The target is phosphoribosylpyrophosphate synthetase from Bacteroidota.

Target sequence: MEKTNMDSLVTVLAAVEKLGFQSQFEVNGKNLVSLKTDQHFLSTEVKIAHYYRFEGESSPDDSSIMYAIECNTGEKGTLIDGYGPSANLETANFITTVNSIKK

Starting nanobody, numbered sequentially along the chain: EVQLVESGGGLVQPGGSLTLSCAASGFIFSSALMAWYRQAPGKKRELVAGIDSDGNITYMDSVKGRFTISRDNAKNSVYLQMNSLRAEDTAVYYCAAIGKSLSDPSNFRYYWGQGTLVTVSS

The structures here are modeled, not measured, so read every effect on binding as a prediction.

The first design has serine in place of the binder's Asp52 and aspartate in place of its Tyr110; it is predicted to fall far below the template, the best design so far, which is here the starting nanobody. In the template, Asp52 in CDR2 rests against target Val10, while Tyr110 in CDR3 lies against target Gln24 and Ile80 and hydrogen-bonds to Thr78. The variant cannot be placed reliably on the target. A charge beside nonpolar Ile80 may be costly, but either replacement could be responsible, and neither is kept.

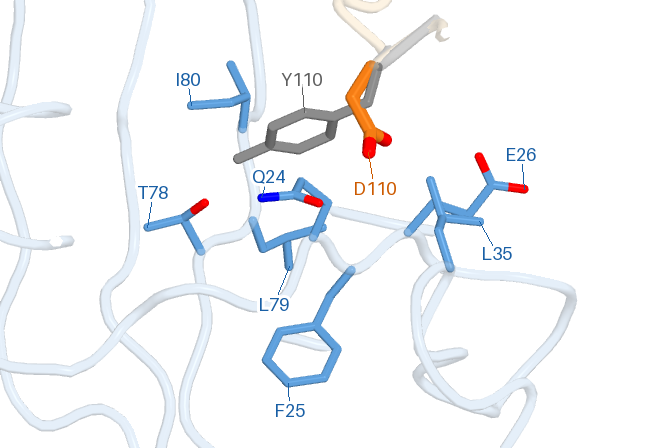
Aspartate (orange) in place of Tyr110 (gray), laid onto the template's pose, with target residues including Gln24, Thr78 and Ile80 in blue. These views use one predicted model apiece and draw its polar contacts as dashes; the text follows the consensus of the predictions, so the two can differ.

With glutamate in place of Ser53, the modeled binder appears to underperform the template. This CDR2 serine has no consistent partner on the target, and the variant's binding geometry is uncertain, so the contacts do not explain the loss. Repulsion from the target's nearby Glu57 is one possibility. Serine stays.

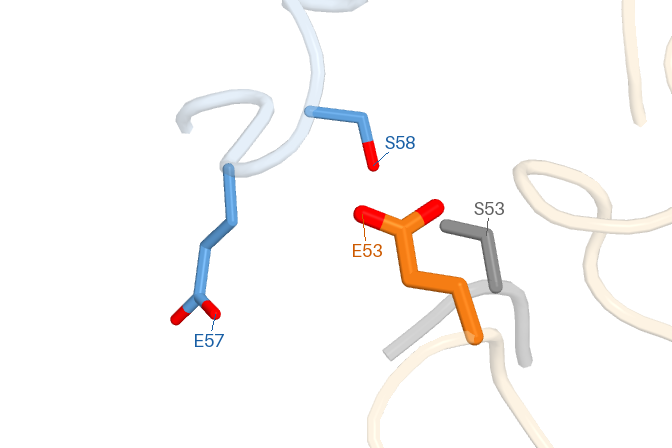
Glutamate in place of Ser53, with target Glu57 and Ser58.

Once tyrosine stands in place of Ile98, the target is expected to be bound about as well as by the template. Both side chains meet target Ile80 from CDR3, suggesting that a ring can supply the same nonpolar contact as a branched chain. Binder Asn107 gains a hydrogen bond to target Asn88, without evident overall benefit. The template keeps Ile98.

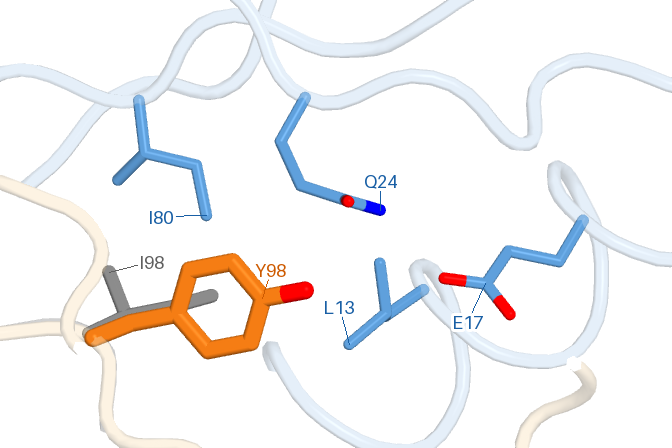
Tyrosine in place of Ile98, with target Leu13, Glu17, Gln24 and Ile80.

When proline is put in place of Ile98, binding is predicted to weaken. Isoleucine leans on target Ile80, whereas the proline design finds no dependable pose. Since the much larger tyrosine is tolerated, the trouble may lie in the backbone: proline restricts its angles and removes an amide hydrogen, which could distort the base of CDR3. The replacement is dropped.

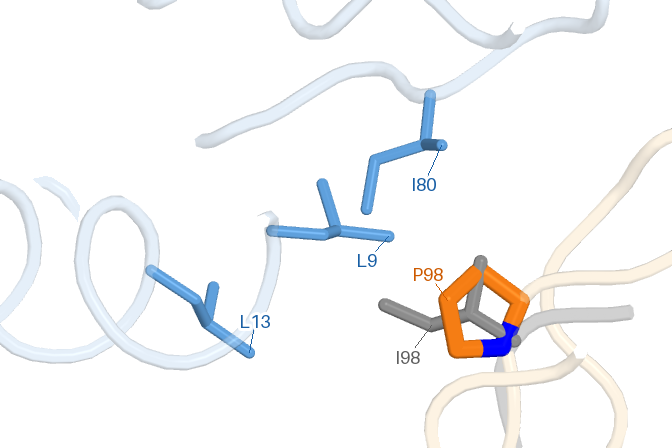
Proline in place of Ile98, with target Leu9, Leu13 and Ile80.

If you put glutamate in place of Thr58 and tryptophan in place of Arg109, predicted binding goes down. In the template, Thr58 touches Val10 and Ala14 on a target helix, and Arg109 forms a salt bridge with target Glu26. The new contacts are uncertain, but the pair would bring a charge to a nonpolar patch and remove the partner of an acidic residue. Either could hurt, and both are set aside.

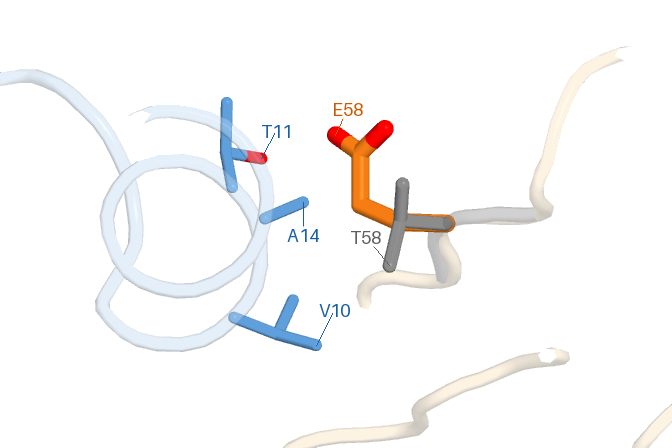
Glutamate in place of Thr58, laid onto the template's pose, with target Val10, Thr11 and Ala14.

As for phenylalanine in place of Thr58 with leucine in place of Tyr110, this design is computed to bind more loosely than the template. No trustworthy pose shows whether position 58 still meets target Val10 and Ala14. Leucine cannot reproduce tyrosine's side-chain hydrogen bond to target Thr78, but a paired change does not establish that this bond matters. The template is unchanged.

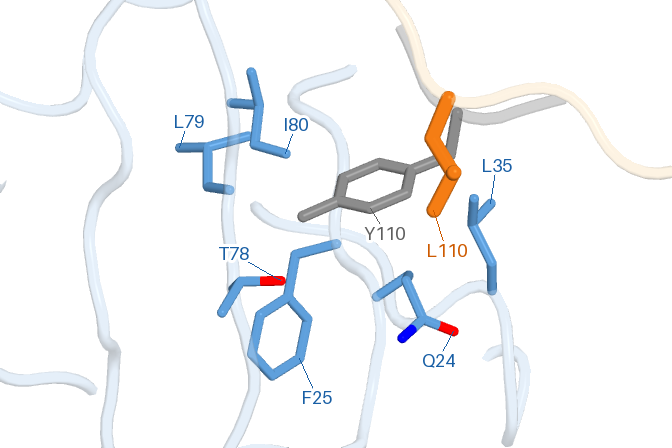
Leucine in place of Tyr110, with target Gln24, Thr78 and Ile80.

The next replacement is tyrosine in place of Phe108; in predicted standing, it roughly matches the template. The CDR3 phenylalanine lies against Ser64 and Ile80 on the target's strands. Tyrosine keeps those contacts and also reaches Asp81 and Gly82, so touching more of the target need not improve a design. It is not carried forward.

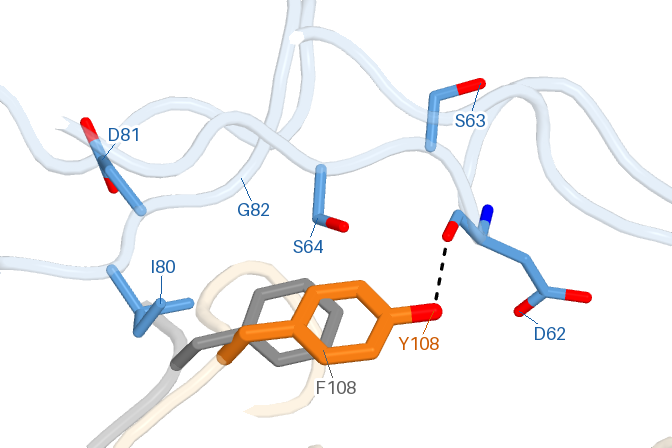
Tyrosine in place of Phe108, with target Ser64, Ile80, Asp81 and Gly82.

With glycine in place of Ser106 and proline in place of Tyr110, the modeled binder appears far weaker than the template. Ser106 only grazes target Ser86 and Asn88, while Tyr110 engages target Gln24, Thr78 and Ile80. The variant has no well-defined placement. Glycine loosens a backbone and proline constrains it, so together they may reshape CDR3 as well as removing the ring. Neither is retained.

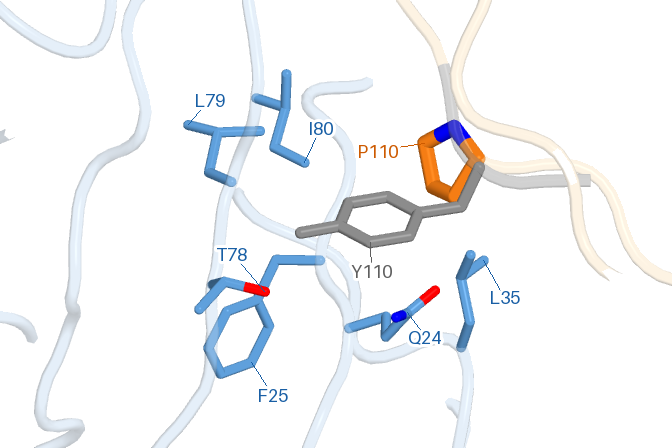
Proline in place of Tyr110, with target Gln24, Thr78 and Ile80.

Following a change to glutamate in place of Ser31 and histidine in place of Asn56, the target is expected to be bound about as well as by the template. Ser31 in CDR1 has no regular contact, and glutamate there sits near the like charge of target Asp62. Asn56 skims target Ser8 and Val10, while histidine settles against Ser8. A penalty and a gain may cancel, or both may be negligible. The template stands.

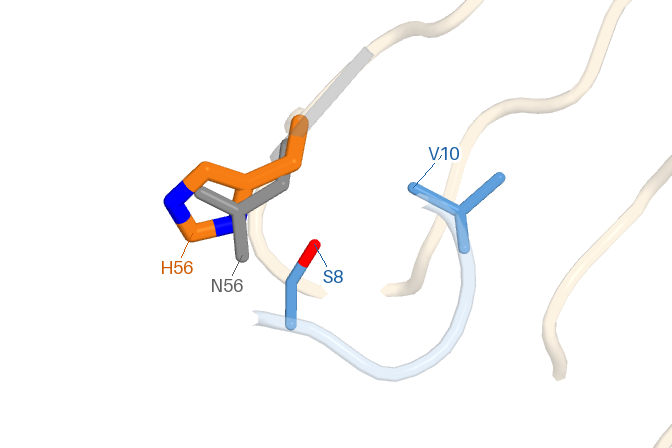
Histidine in place of Asn56, with target Ser8 and Val10.

When leucine is put in place of Ser106, predicted binding remains about the same. Serine brushes Ser86 and Asn88 in a target loop, and leucine brushes only Ser86, although binder Phe108 gains contact with target Asp62. This polar loop seems to offer little surface against which to bury a hydrophobic side chain. Ser106 remains.

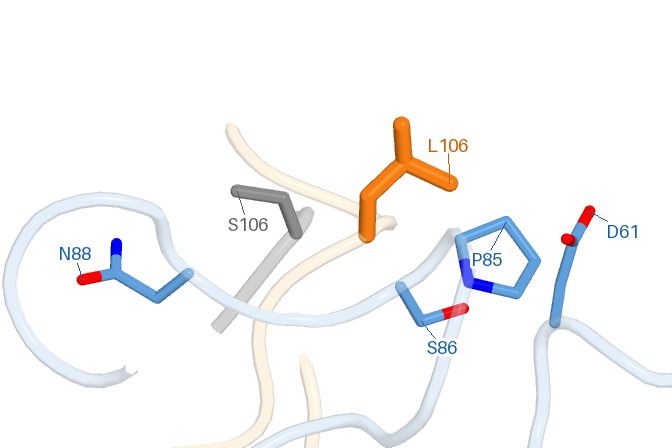
Leucine in place of Ser106, with target Asp61, Pro85, Ser86 and Asn88.

If you put tyrosine in place of Thr58, predicted binding goes up. The partners are the same before and after: Val10 and Ala14, one turn apart on the target helix. Their small nonpolar side chains form a patch that a broad aromatic ring probably covers more fully than threonine can. Because the replacement is made alone, the gain can be assigned to it. This design becomes the template.

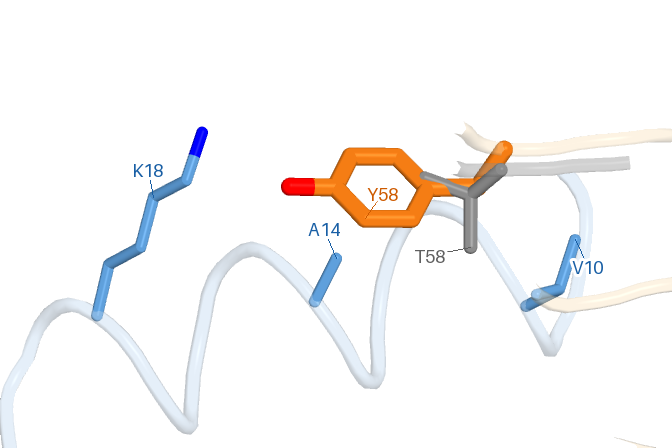
Tyrosine in place of Thr58, with target Val10, Ala14 and Lys18.

As for phenylalanine in place of Asp52 with tryptophan in place of Tyr58, this design is computed to bind far more loosely than the new template. There, Asp52 lightly touches target Ser8, Leu9 and Val10, and Tyr58 covers target Val10 and Ala14. The variant yields no credible pose. Enlarging two side chains beside the same stretch of helix may crowd it, though this design cannot divide the blame. Both are discarded.

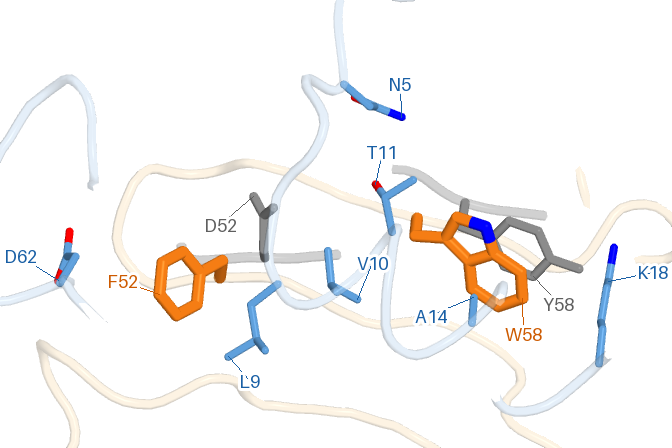
Tryptophan in place of Tyr58 and phenylalanine in place of Asp52, with target Leu9, Val10 and Ala14.

The next pair is phenylalanine in place of Gly50 and valine in place of Phe108; its predicted standing is far below the template's. Gly50 just reaches target Val10, and Phe108 in this template spreads over target Ser64, Ile80, Asp81 and Gly82. The new arrangement is unresolved. A ring may not fit where glycine sits, and valine may be too short to cover the strands. Neither replacement is kept.

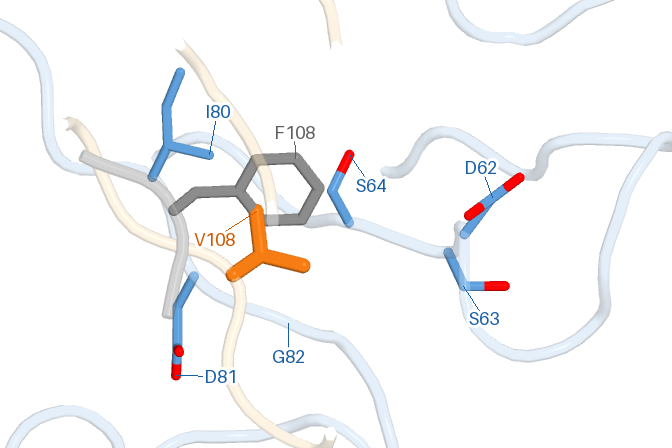
Valine in place of Phe108, with target Ser64, Ile80, Asp81 and Gly82.

With serine in place of Tyr110, the modeled binder appears about level with the template. Serine still touches target Gln24 but gives up the contact with Ile80 and the hydrogen bond to Thr78. Elsewhere, binder Leu33 gains contact with target Leu13. The tyrosine thus seems dispensable here, and the earlier losses may reflect the particular residues introduced or their companion replacements. With no gain from serine, Tyr110 stays.

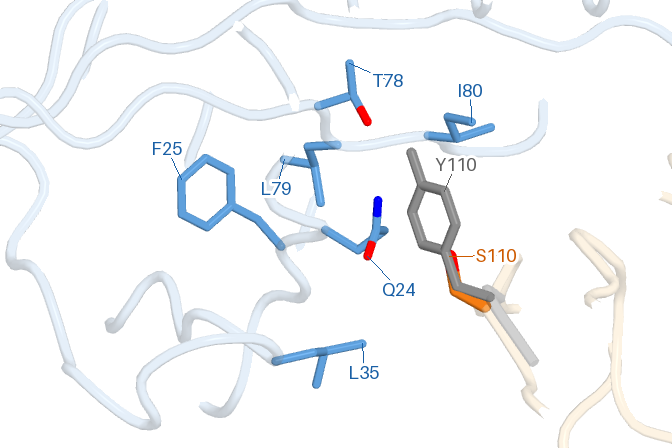
Serine in place of Tyr110, with target Gln24, Thr78 and Ile80.

Once phenylalanine stands in place of Tyr58, the target is expected to be bound about as well as by the template. The ring still covers target Val10 and Ala14, and binder Tyr110 adds a hydrogen bond to the backbone of target Thr78. Removing the hydroxyl makes little difference, which suggests that the ring provides the benefit at position 58. The template retains tyrosine.

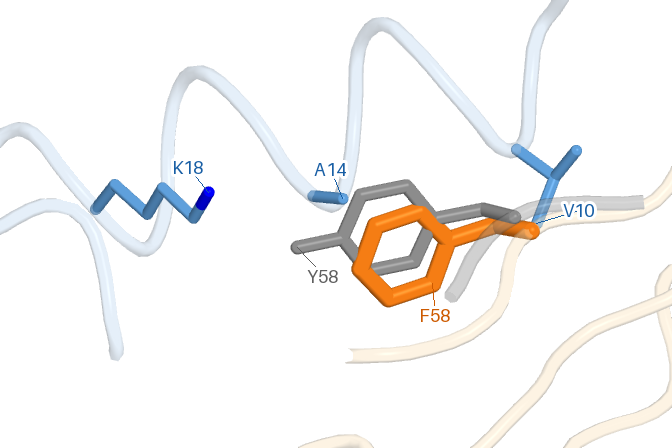
Phenylalanine in place of Tyr58, with target Val10, Ala14 and Lys18.

When tryptophan alone is put in place of Tyr58, binding is predicted to persist largely unchanged. The larger ring also lies on target Val10 and Ala14, and binder Leu33 picks up target Leu13. Since tryptophan is tolerated, the large loss when it accompanies phenylalanine at binder position 52 probably comes from that phenylalanine or from the combination. Tyr58 again stays.

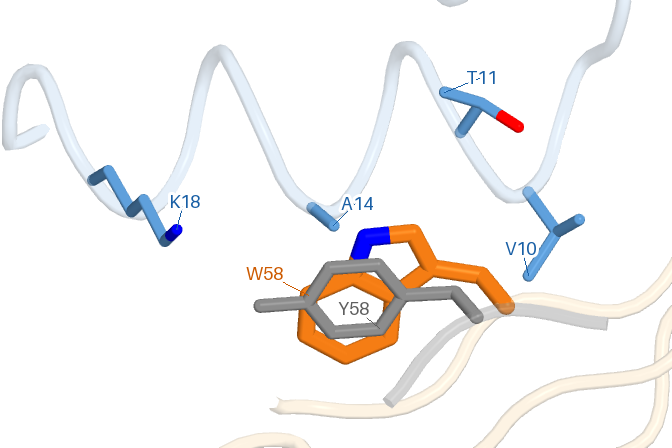
Tryptophan in place of Tyr58, with target Val10, Thr11, Ala14 and Lys18.

If you put histidine in place of Asn107 and tryptophan in place of Phe108, predicted binding goes up. Asn107 scarcely meets target Asn88, whereas histidine rests against it and forms a hydrogen bond. Tryptophan holds target Ser64, Ile80 and Asp81, though no longer Gly82. Binder Leu33 also gains target Leu13, and binder Tyr110 bonds to the backbone of target Thr78. The new polar contacts, the broader ring or both may help. The two replacements enter the template together.

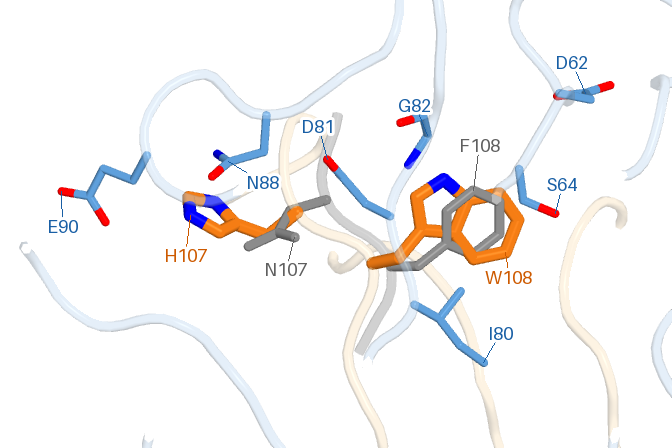
Tryptophan in place of Phe108 and histidine in place of Asn107, with target Ser64, Ile80, Asp81 and Asn88.

As for aspartate in place of Asn56 with lysine in place of His107, this design is computed to bind more tightly than the template. Position 56 touches target Ser8 before and after. Lysine trades the contacts with target Asn88 for a salt bridge with Glu90 and a hydrogen bond to the backbone of Val27, while binder Ser106 now lies against target Asn88. A long, positive side chain plausibly suits this acidic spot, although its effect is not separated from that of aspartate. Both are carried forward.

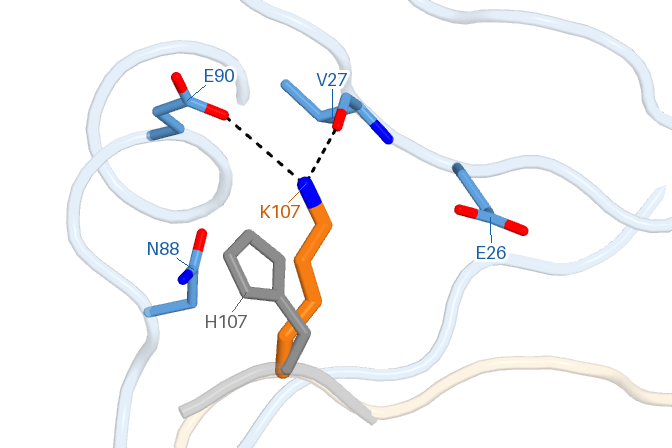
Lysine in place of His107, with target Glu26, Val27, Asn88 and Glu90.

The next pair is asparagine in place of Ser106 and glutamine in place of Tyr110; in predicted standing, it underperforms the template. Asparagine still touches target Asn88 but lacks serine's hydrogen bond to it. Glutamine keeps only target Gln24, losing Leu35, Ile80 and the bonds to Thr78, and binder Trp112 also parts from target Gln24. Because serine is tolerated at position 110 in an earlier template, the cost may come from these losses together more than from the missing ring alone. Neither replacement is kept.

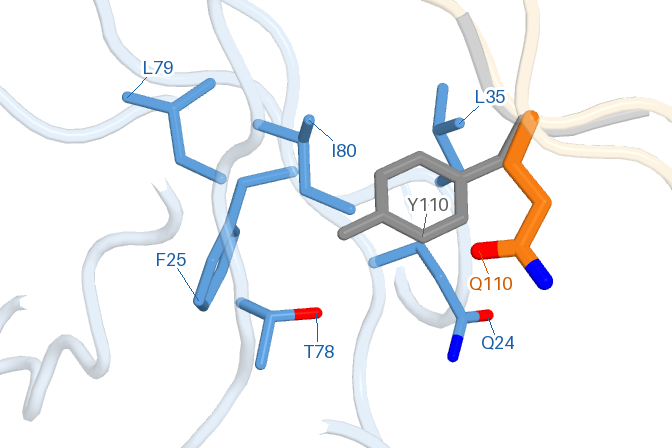
Glutamine in place of Tyr110, with target Gln24, Leu35, Thr78 and Ile80.

The best design overall therefore has aspartate in place of Asn56, tyrosine in place of Thr58, lysine in place of Asn107 and tryptophan in place of Phe108. It is predicted to bind far better than the starting nanobody, and its interface is modeled with moderate confidence.

Its sequence is: EVQLVESGGGLVQPGGSLTLSCAASGFIFSSALMAWYRQAPGKKRELVAGIDSDGDIYYMDSVKGRFTISRDNAKNSVYLQMNSLRAEDTAVYYCAAIGKSLSDPSKWRYYWGQGTLVTVSS

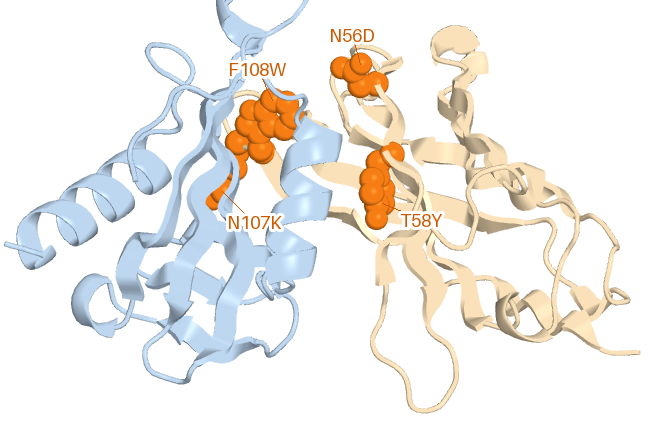
The whole final complex, with the target pale blue, the binder pale orange and the side chains that differ from the start as orange spheres.

The predictions favor a binder that covers two nonpolar areas of this target. On the helix bearing Leu9, Val10, Leu13 and Ala14, the binder places Leu33, Leu47 and an aromatic ring at position 58, where tyrosine, phenylalanine and tryptophan serve about equally. On the strands around target Ile80, it places isoleucine or tyrosine at position 98 and another aromatic at 108, tryptophan in the best design. Binder Tyr110 adds to this surface, although serine can match it in one template.

Around these areas, the favored design has complementary polar groups. Binder Lys100, Lys107 and Arg109 pair with target Asp62, Glu90 and Glu26, respectively, while binder Tyr37 and Ser106 hydrogen-bond to target Glu17 and Asn88. These roles rest mainly on modeled contacts, and the gains involving position 107 come only with a second replacement.

The predictions disfavor proline at binder position 98 and glutamate at 53. Less certainly, because the evidence comes from pairs, they also argue against bulky rings at 50 and 52, glutamate at 58, valine at 108, loss of the positive charge at 109, and aspartate, proline, leucine or glutamine at 110.